Q: The target is a phage tail assembly chaperone-like domain-containing protein from Sphaerotilaceae: MNKTWLFYDAVSGVFRPGSMSLPDEQTVADNTPPGHVATDMDADPWTQRMDVATGLLVPYQRPAVLQVLDAPTARAKRDELLAACDWVVTRAYERGQPVPADWATYRQALRDWPSQPGWPDAPLPSPPPAP

The starting binder is an antibody Fv: VH: EVQLVQSGAEVKKPGASVKVSCKASGYTFTFHHIYWVRQAPGQGLEWIGEIFPLLNIKNFNEKFKSRATLTVDTSTSTAYLELSSLRSEDTAVYYCARLFGSSYWGQGTLVTVSS VL: DIQMTQSPSSLSASVGDRVTITCKASQNINNYLAWFQQKPGKAPKGLIRSASRLESGVPSRFSGSGSGTDFTLTISSLQPEDFATYYCQQGYSLPLTFGQGTKVEIK

A model of the two together, with the target as the first chain:
């Protein structure tokens, strides 16, 4: 009978997004990503991590970049974030001012995000504080 | 099929030590903690400690920490509990277990401590 | 340490009865609660994990509910093979702790 398996990083205890339905423990071993450990605990990979020191589940707030599952989803999120801050560019233009440097840097980091090593798992750029 | 098979019953005198083995099969031994739990005659279940074979990380119930040793041999997929300075109140059935996901228990090892 | 208190300590019931066992934690343990069945001379057997999730192969007459501090194991129609002692166990923090057990006897 198939069971649902999750995989966490052996050092950090952070779960990969997603799960596998697998028929036996040998198949689990064959499908475990390098550097990861499999568990059939009832964990929520988005809000929990494994505390490797205790073997217990603990709360975990995933960074935004770790909330994306694949490249198309990550690209769509990047485009959404760019659109959400287009007003900064429009406001600067209407006031005859340059785009604030911190916002210009953030927007460029978003454009460059798909080029980062390990993308789409690379850290998502953080916005500057709202003006 | 996941199995945990323990060593046989032991009779010990006070002050001696006992080493109970737990041989695991049917799963990747290093992926799962082995928990040790005991049950004195007519009593409930008491957690002794746990070991994570992959990283050799151990945790103990403070009650046993000074007398209990947890080890693994990954080449034989076997976990060991050693309890030293035995007393009559250590008479119990000792279990190894895999918990929290699907649970699996060894058959238990009776350790009798009598003078 | 988290104390787990079960009620009742023992009960007797007839085949077909609905049986309810409770387990109270001394602090919030979310849903990190398991139930085990133990028959005389045998190792414990897992029934329920995560407060309400049946383990594979466990009959559907067993169910679990609760979260936080108050948990319930229910046997909807007691069978002769359900004669056993039942234990709850918290998996929220170390040290892991068990309830004292509830012995169920068949009339």
């Amino acid at each position: 009978m198939n069971k649902t398996w999750l995989f966490y990083d052996a050092v950090s205890g952070v779960f990969r997004p997603g799960s596998m339905s697998l028929p036996d423990e040998q198949t689990v071993a064959d499908n475990t990503p390098p550097g990861h450990v499999a568990t059939d605990m009832d964990a929520d990979p988005w809000t929990q991590r494994m505390d490797v020191a205790t073997g217990l589940l603990v709360p975990y707030q995933r960074p935004a970049v770790l909330q994306v599952l694949d490249a198309p989803t990550a690209r769509a999120k990047r485009d959404e974030l760019l659109a959400a801050c287009d007003w900064v560019v429009t406001r600067a233009y209407e006031r005859g001012q340059p785009v604030p440097a911190d916002w210009a840097t953030y927007r460029q980091a978003l454009r460059d995000w798909p080029s980062q090593p390990g993308w789409p798992d690379a850290p998502l750029p953080s916005p500057p504080p709202a003006p | 099929e996941v199995q945990l098979v323990q060593s046989g019953a032991e009779v010990k005198k006070p002050g001696a030590s006992v080493k109970v083995s737990c041989k695991a099969s049917g799963y990747t031994f290093t992926f799962h903690h082995i928990y040790w739990v005991r049950q004195a005659p007519g009593q409930g279940l008491e957690w002794i400690g746990e070991i994570f074979p992959l990283l050799n990380i151990k945790n103990f119930n403070e009650k046993f920490k000074s007398r209990a040793t947890l080890t693994v041999d990954t080449s034989t997929s076997t976990a060991y509990l050693e309890l030293s300075s035995l007393r009559s109140e250590d008479t119990a059935v000792y279990y190894c277990a895999r918990l929290f996901g699907s649970s699996y228990w060894g058959q238990g090892t009776l350790v009798t401590v009598s003078s | 340490d988290i104390q787990m208190t079960q009620s009742p300590s023992s009960l007797s019931a007839s085949v077909g009865d609905r049986v309810t066992i409770t387990c109270k934690a001394s602090q919030n343990i979310n849903n990190y609660l398991a139930w085990f069945q133990q028959k005389p001379g045998k190792a414990p057997k897992g029934l329920i994990r995560s407060a309400s999730r049946l383990e594979s192969g466990v009959p559907s007459r067993f169910s679990g509910s609760g979260s936080g501090t108050d948990f319930t194991l229910t046997i909807s129609s007691l069978q002769p093979e359900d004669f056993a002692t039942y234990y709850c166990q918290q998996g929220y923090s170390l040290p892991l702790t068990f309830g004292q057990g509830t012995k169920v006897e068949i009339k």

Where do they meet?

A: The target site spans strand residues such as K3, W5, V37 and G55 to L57, loop residues such as D40 to D42 and V52 to T54, and helical E25 and A29. It mixes hydrophobic side chains with charged ones. Binder residues carry VH or VL, all others are the target's, and numbering runs sequentially along each chain, not by an antibody scheme. Every structure and outcome here is a computed prediction, with no binding measurements behind it.

Q: The starting design is the first baseline. In its CDR-L3, VL Y92 grazes target L56, and VL L94 rests against T54 and L56. What is the verdict on VL Y92->A with VL L94->Y: tighter, looser or the same?

A: Much looser, by prediction, so the baseline stays. The candidate cannot be placed reliably on the target. Tyrosine may be too bulky for the leucine's spot, or alanine may leave the loop unsupported.

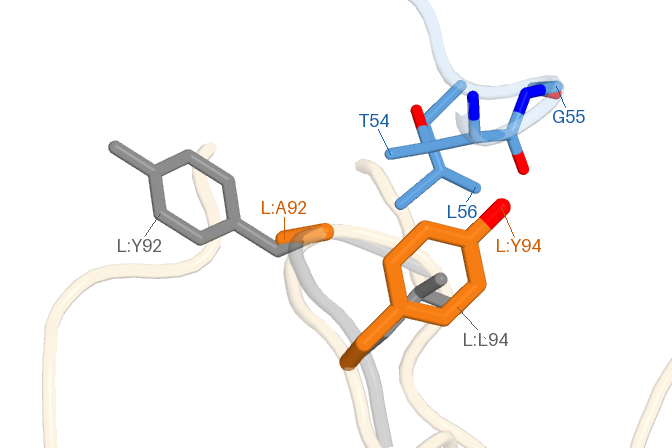
VL L94->Y and VL Y92->A are overlaid on the baseline pose, with old side chains gray, new ones orange, and target T54, G55 and L56 blue. Each close-up shows one of several predicted models, with close polar atoms joined by dashes; the text counts only contacts that most of the models share.

Q: VL S50, in CDR-L2, sits against target D42 and hydrogen-bonds to it. Does VL S50->D, together with VL Y92->F near L56, damage binding?

A: It does; predicted binding suffers badly, and neither replacement is kept. No trustworthy pose emerges. Repulsion between the new aspartate and D42 is a plausible cause, though the pairing leaves that unproven.

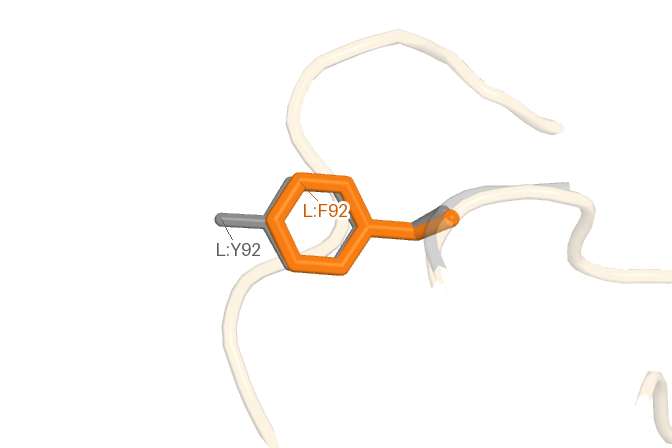
VL Y92->F is overlaid on the baseline pose, with no target residue near enough to draw.

Q: VH G101, in CDR-H3, brushes target D40 and M41. Would VH G101->S, plus VL L94->K at the contact with T54 and L56, likely compromise the binder's hold?

A: Yes, the hold is expected to weaken, so both are dropped. The new contacts are uncertain. Lysine may bring an unwelcome charge against L56, or serine may restrict a loop that needs glycine's flexibility.

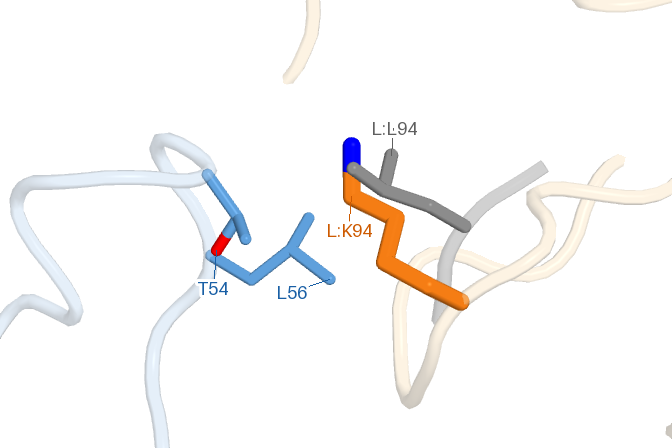
VL L94->K is shown beside target T54 and L56.

Q: VL Y32, in CDR-L1, hydrogen-bonds to target Q48. In what direction, if any, would VL Y32->R move binding?

A: Sharply downward in the prediction, and the baseline stands. Without a dependable pose the reason is a guess, but this particular baseline may rely on the tyrosine's hydrogen bond to stay seated.

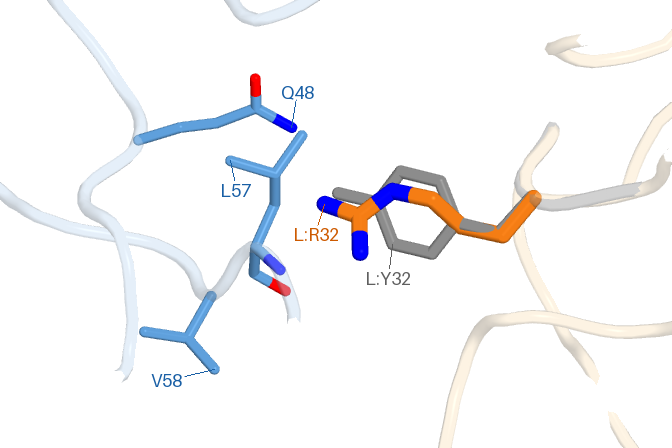
VL Y32->R is overlaid on the baseline pose near target Q48, L57 and V58.

Q: VH H33, in CDR-H1, lies against target G55, and VH F52, in CDR-H2, against V37 and V52. Is binding tighter, looser or the same with VH H33->Q and VH F52->L?

A: Far looser, as modelled, and the pair is set aside. No clear binding arrangement appears. Both replacements remove a flat ring, which may spoil the fit, but their effects cannot be separated here.

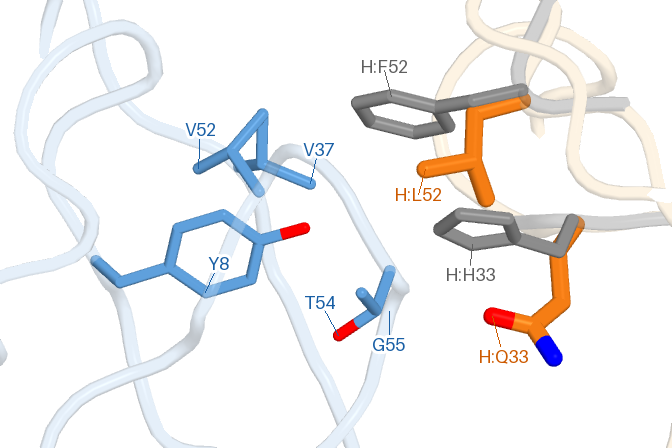
VH H33->Q and VH F52->L are overlaid on the baseline pose among target Y8, V37, V52, T54 and G55.

Q: Take VH H33->Q alone, changing only the side chain against target G55. Does that damage binding?

A: It does; computed binding suffers severely, again with no reliable pose, so the histidine stays. This replacement is enough for a large loss, which leaves the effect of VH F52->L unknown. Glycine exposes the target's backbone, and a ring may cover it better than flexible glutamine does.

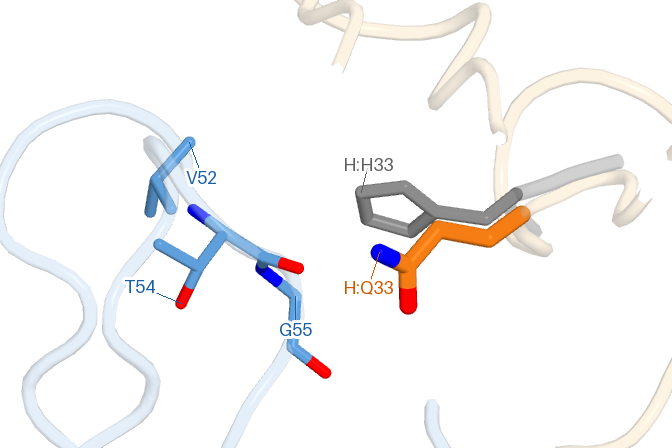
VH H33->Q is overlaid on the baseline pose by target V52, T54 and G55.

Q: VL Y32 bonds to target Q48, while VL Y92 and VL L96, both in CDR-L3, skim L56. Would VL Y32->F, VL Y92->E and VL L96->F together compromise the hold?

A: Yes, greatly, according to the prediction, and none carries forward. The pose is unresolved. Losing the hydroxyl that reaches Q48 could matter, as could the added charge or bulk in CDR-L3.

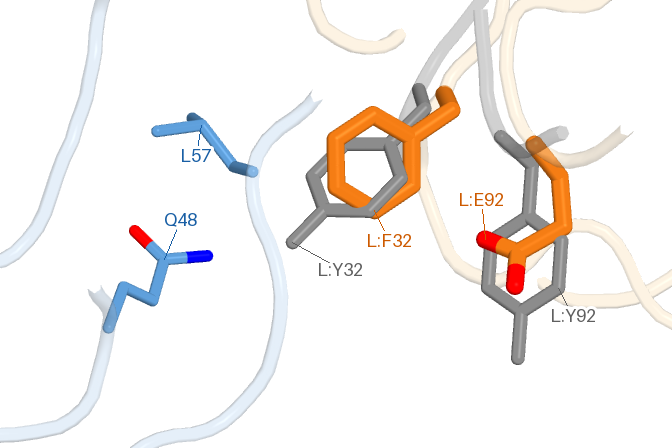
VL Y32->F and VL Y92->E are overlaid on the baseline pose near target Q48 and L57.

Q: VH L54, in CDR-H2, lightly touches target A10 and V37, VH Y104 in CDR-H3 hydrogen-bonds to K3, and VL Y92 grazes L56. Which way would VH L54->M, VH Y104->F and VL Y92->R move binding?

A: Steeply downward, by prediction, leaving the baseline unchanged. There is no credible pose to inspect. Phenylalanine cannot make the tyrosine's bond to K3, but any of the three replacements could contribute.

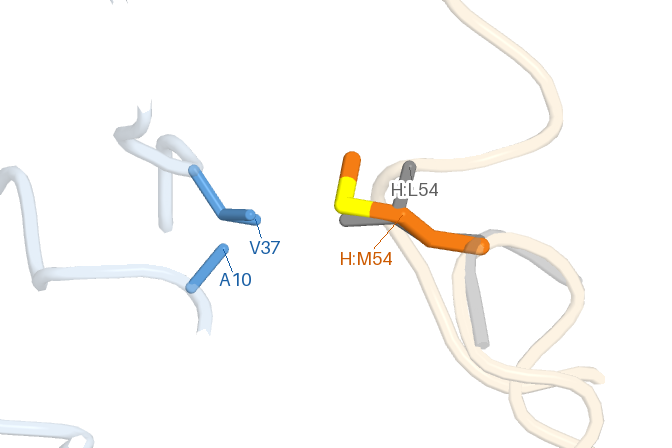
VH L54->M is overlaid on the baseline pose beside target A10 and V37.

Q: VH R98, in CDR-H3, forms a salt bridge with target E25. What is the verdict on VH R98->G?

A: Predicted binding is much looser, so the arginine remains. The candidate finds no convincing placement. Glycine gives up the charge pairing and frees the backbone at the base of the loop, and either could explain the loss.

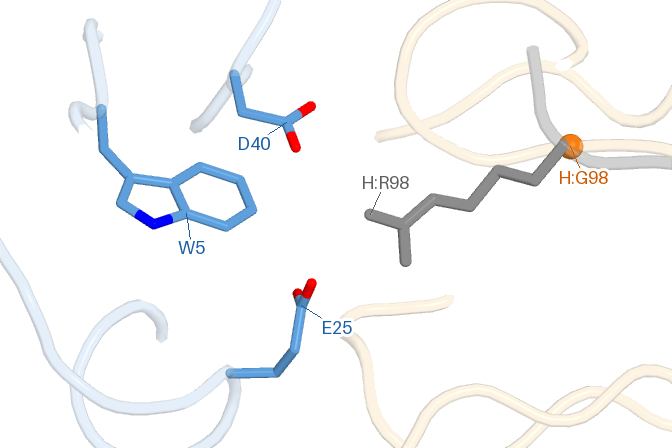
VH R98->G is overlaid on the baseline pose with target W5, E25 and D40.

Q: VH E50, in CDR-H2, just reaches target T54 and G55, and VH F100, in CDR-H3, presses on M41 and L56. Do VH E50->Q and VH F100->L damage binding?

A: They don't; predicted binding improves greatly, and this candidate becomes the baseline. VH Q50 hydrogen-bonds to the backbone of T54, while VH L100 nestles against M41, M50 and G55. Glutamine can donate a hydrogen bond where charged glutamate cannot, and leucine may fit the methionines better. Neither earns the credit alone.

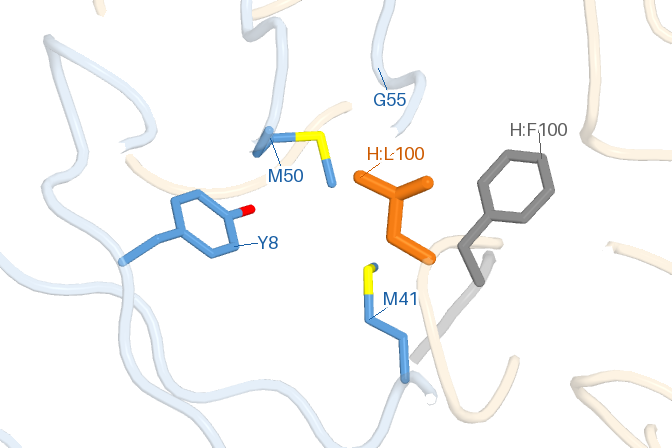
VH F100->L is shown with target Y8, M41, M50 and G55, the earlier binder overlaid on the candidate's pose.

Q: In this baseline, VL Y32 hydrogen-bonds to target Q48 and leans on L57. Would VL Y32->R likely compromise the hold here?

A: Unlikely; the modelled hold tightens, and the replacement is kept. VL R32 only brushes L57, and VH F52 loses contact with V52, but VH R98 gains a salt bridge to D40. The local contacts do not explain the gain, so a shift in seating may be responsible. The same replacement fares badly in the starting design, showing how much its effect depends on the rest of the binder.

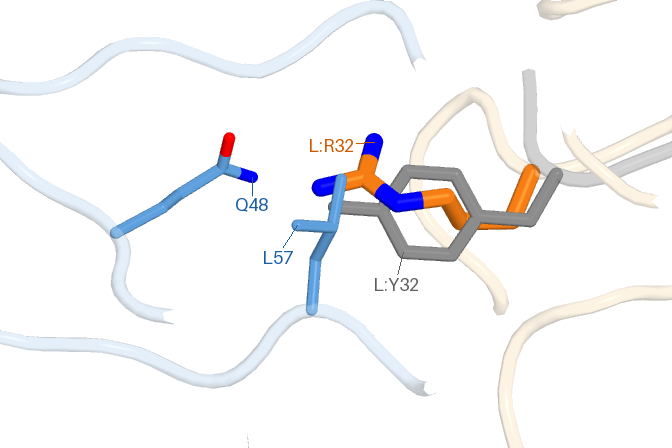
VL Y32->R is shown next to target Q48 and L57.

Q: VH L55, in CDR-H2, grazes target A10 and V52. VH S102, in CDR-H3, hydrogen-bonds to K3 and D40. Framework residue VL R49 bonds to the backbone of D40 and forms a salt bridge with D42. In what direction would VH L55->N, VH S102->D and VL R49->P move binding?

A: Upward, as computed, and all three join the baseline. VH N55 hydrogen-bonds to the backbone of V52. VH D102 lies against K3, forms a salt bridge with it and keeps a backbone bond to D40, though the two acids now sit close. VL P49 hardly reaches D42, and packing is lost between VH F31 and V28, VH F52 and V37, and VH I57 and V52. The new polar bonds may outweigh those costs, but each replacement's share is unknown.

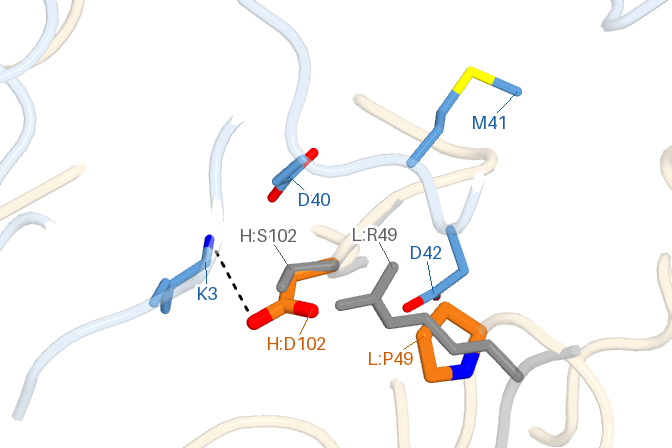
VH S102->D and VL R49->P are shown with target K3, D40, M41 and D42.

Q: VL S93, in CDR-L3, makes only glancing contact with target L56. Tighter, looser or the same with VL S93->A?

A: About the same in the prediction, so the baseline keeps serine. Alanine touches L56 just as lightly, suggesting that the hydroxyl adds little.

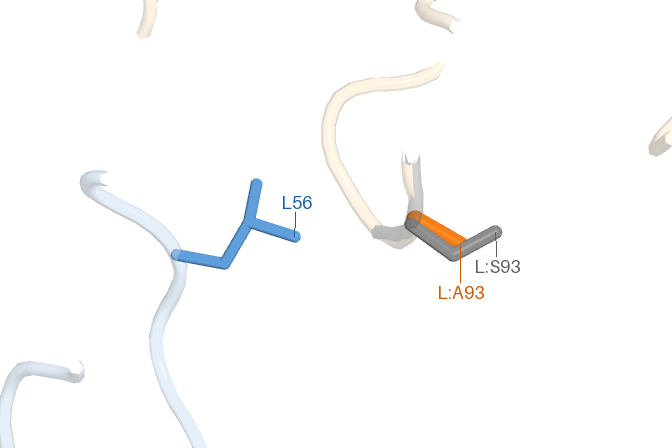
VL S93->A is shown near target L56.

Q: VH Y27, in CDR-H1, rests on target E25. Does VH Y27->R damage binding?

A: It doesn't; predicted binding is roughly stable, and the baseline stays. VH R27 lies against Q26 and A29, while VH T28 takes up packing and a hydrogen bond with E25. VH F31 regains V28 and VH R98 no longer sits near the like-charged K3, but VL R32 loses packing against L57. These shifts may simply cancel.

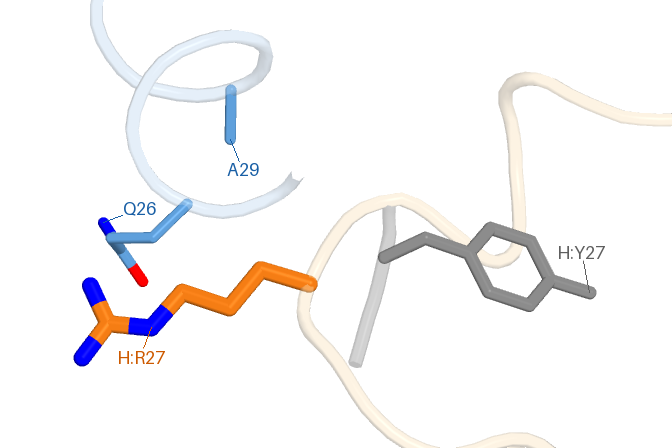
VH Y27->R is shown with target Q26 and A29, the baseline overlaid on the candidate's pose.

Q: VH F31, in CDR-H1, covers target T32, V37 and A38, and VL S93 skims L56. Would VH F31->L with VL S93->N likely compromise the hold?

A: Yes, a weaker hold is predicted, and neither is adopted. VH L31 retains only V37, which VH F52 also picks up, and VL N93 still just skims L56. The smaller side chain's reduced coverage seems the likelier cause, although it is not tested alone.

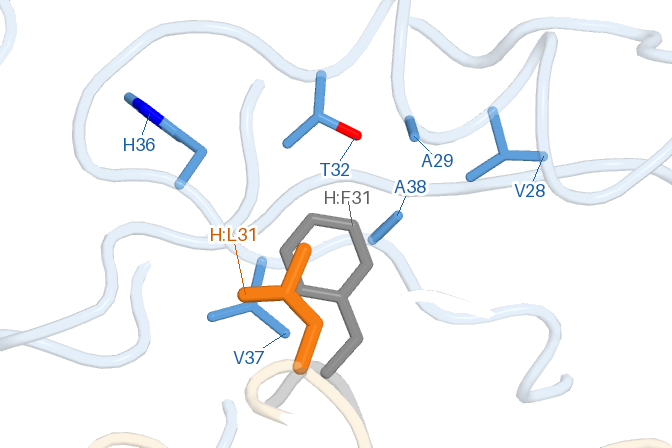
VH F31->L is shown among target V28, A29, T32, H36, V37 and A38.

Q: Which design comes out best overall?

A: The one carrying VH E50->Q, VH L55->N, VH F100->L, VH S102->D, VL Y32->R and VL R49->P. It is predicted to bind far better than the start, with a confidently modelled interface.

Its sequence is: VH: EVQLVQSGAEVKKPGASVKVSCKASGYTFTFHHIYWVRQAPGQGLEWIGQIFPLNNIKNFNEKFKSRATLTVDTSTSTAYLELSSLRSEDTAVYYCARLLGDSYWGQGTLVTVSS VL: DIQMTQSPSSLSASVGDRVTITCKASQNINNRLAWFQQKPGKAPKGLIPSASRLESGVPSRFSGSGSGTDFTLTISSLQPEDFATYYCQQGYSLPLTFGQGTKVEIK

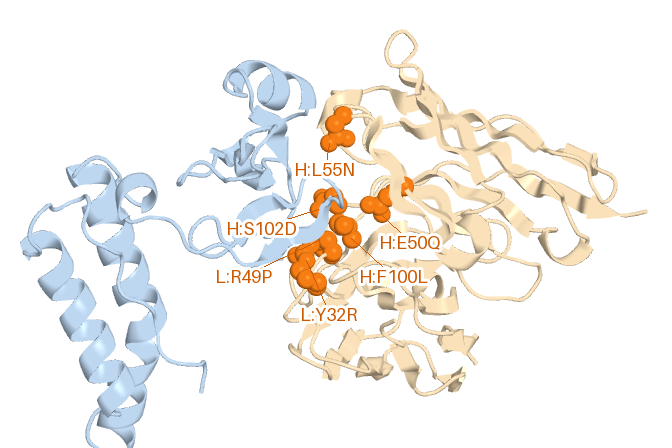
The whole final complex is shown with the target pale blue, the binder pale orange, and side chains that differ from the start as orange spheres.

Q: What does this target want from a binder?

A: The predictions favor matched charges, with VH R98 facing E25 and D40, VH D102 facing K3, and VL R53 facing D42 alongside the small, neutral VL S50. They favor amides at VH 50 and VH 55 that bond to the target's backbone at T54 and V52. Hydrophobic cover comes from VH F31 over T32, V37 and A38, VH L100 on M41, and VL L94 on T54 and L56. Several of these preferences rest on grouped replacements or on contacts alone.

The clearest things to avoid are glycine at VH 98 and glutamine at VH 33, each predicted to be very costly by itself in the starting design. More tentatively, avoid an acid facing D42, a charged or bulkier residue at VL 94, and a smaller one at VH 31. VL 93 tolerates alanine and VH 27 tolerates arginine, while arginine at VL 32 is favored only once VH Q50 and VH L100 are in place.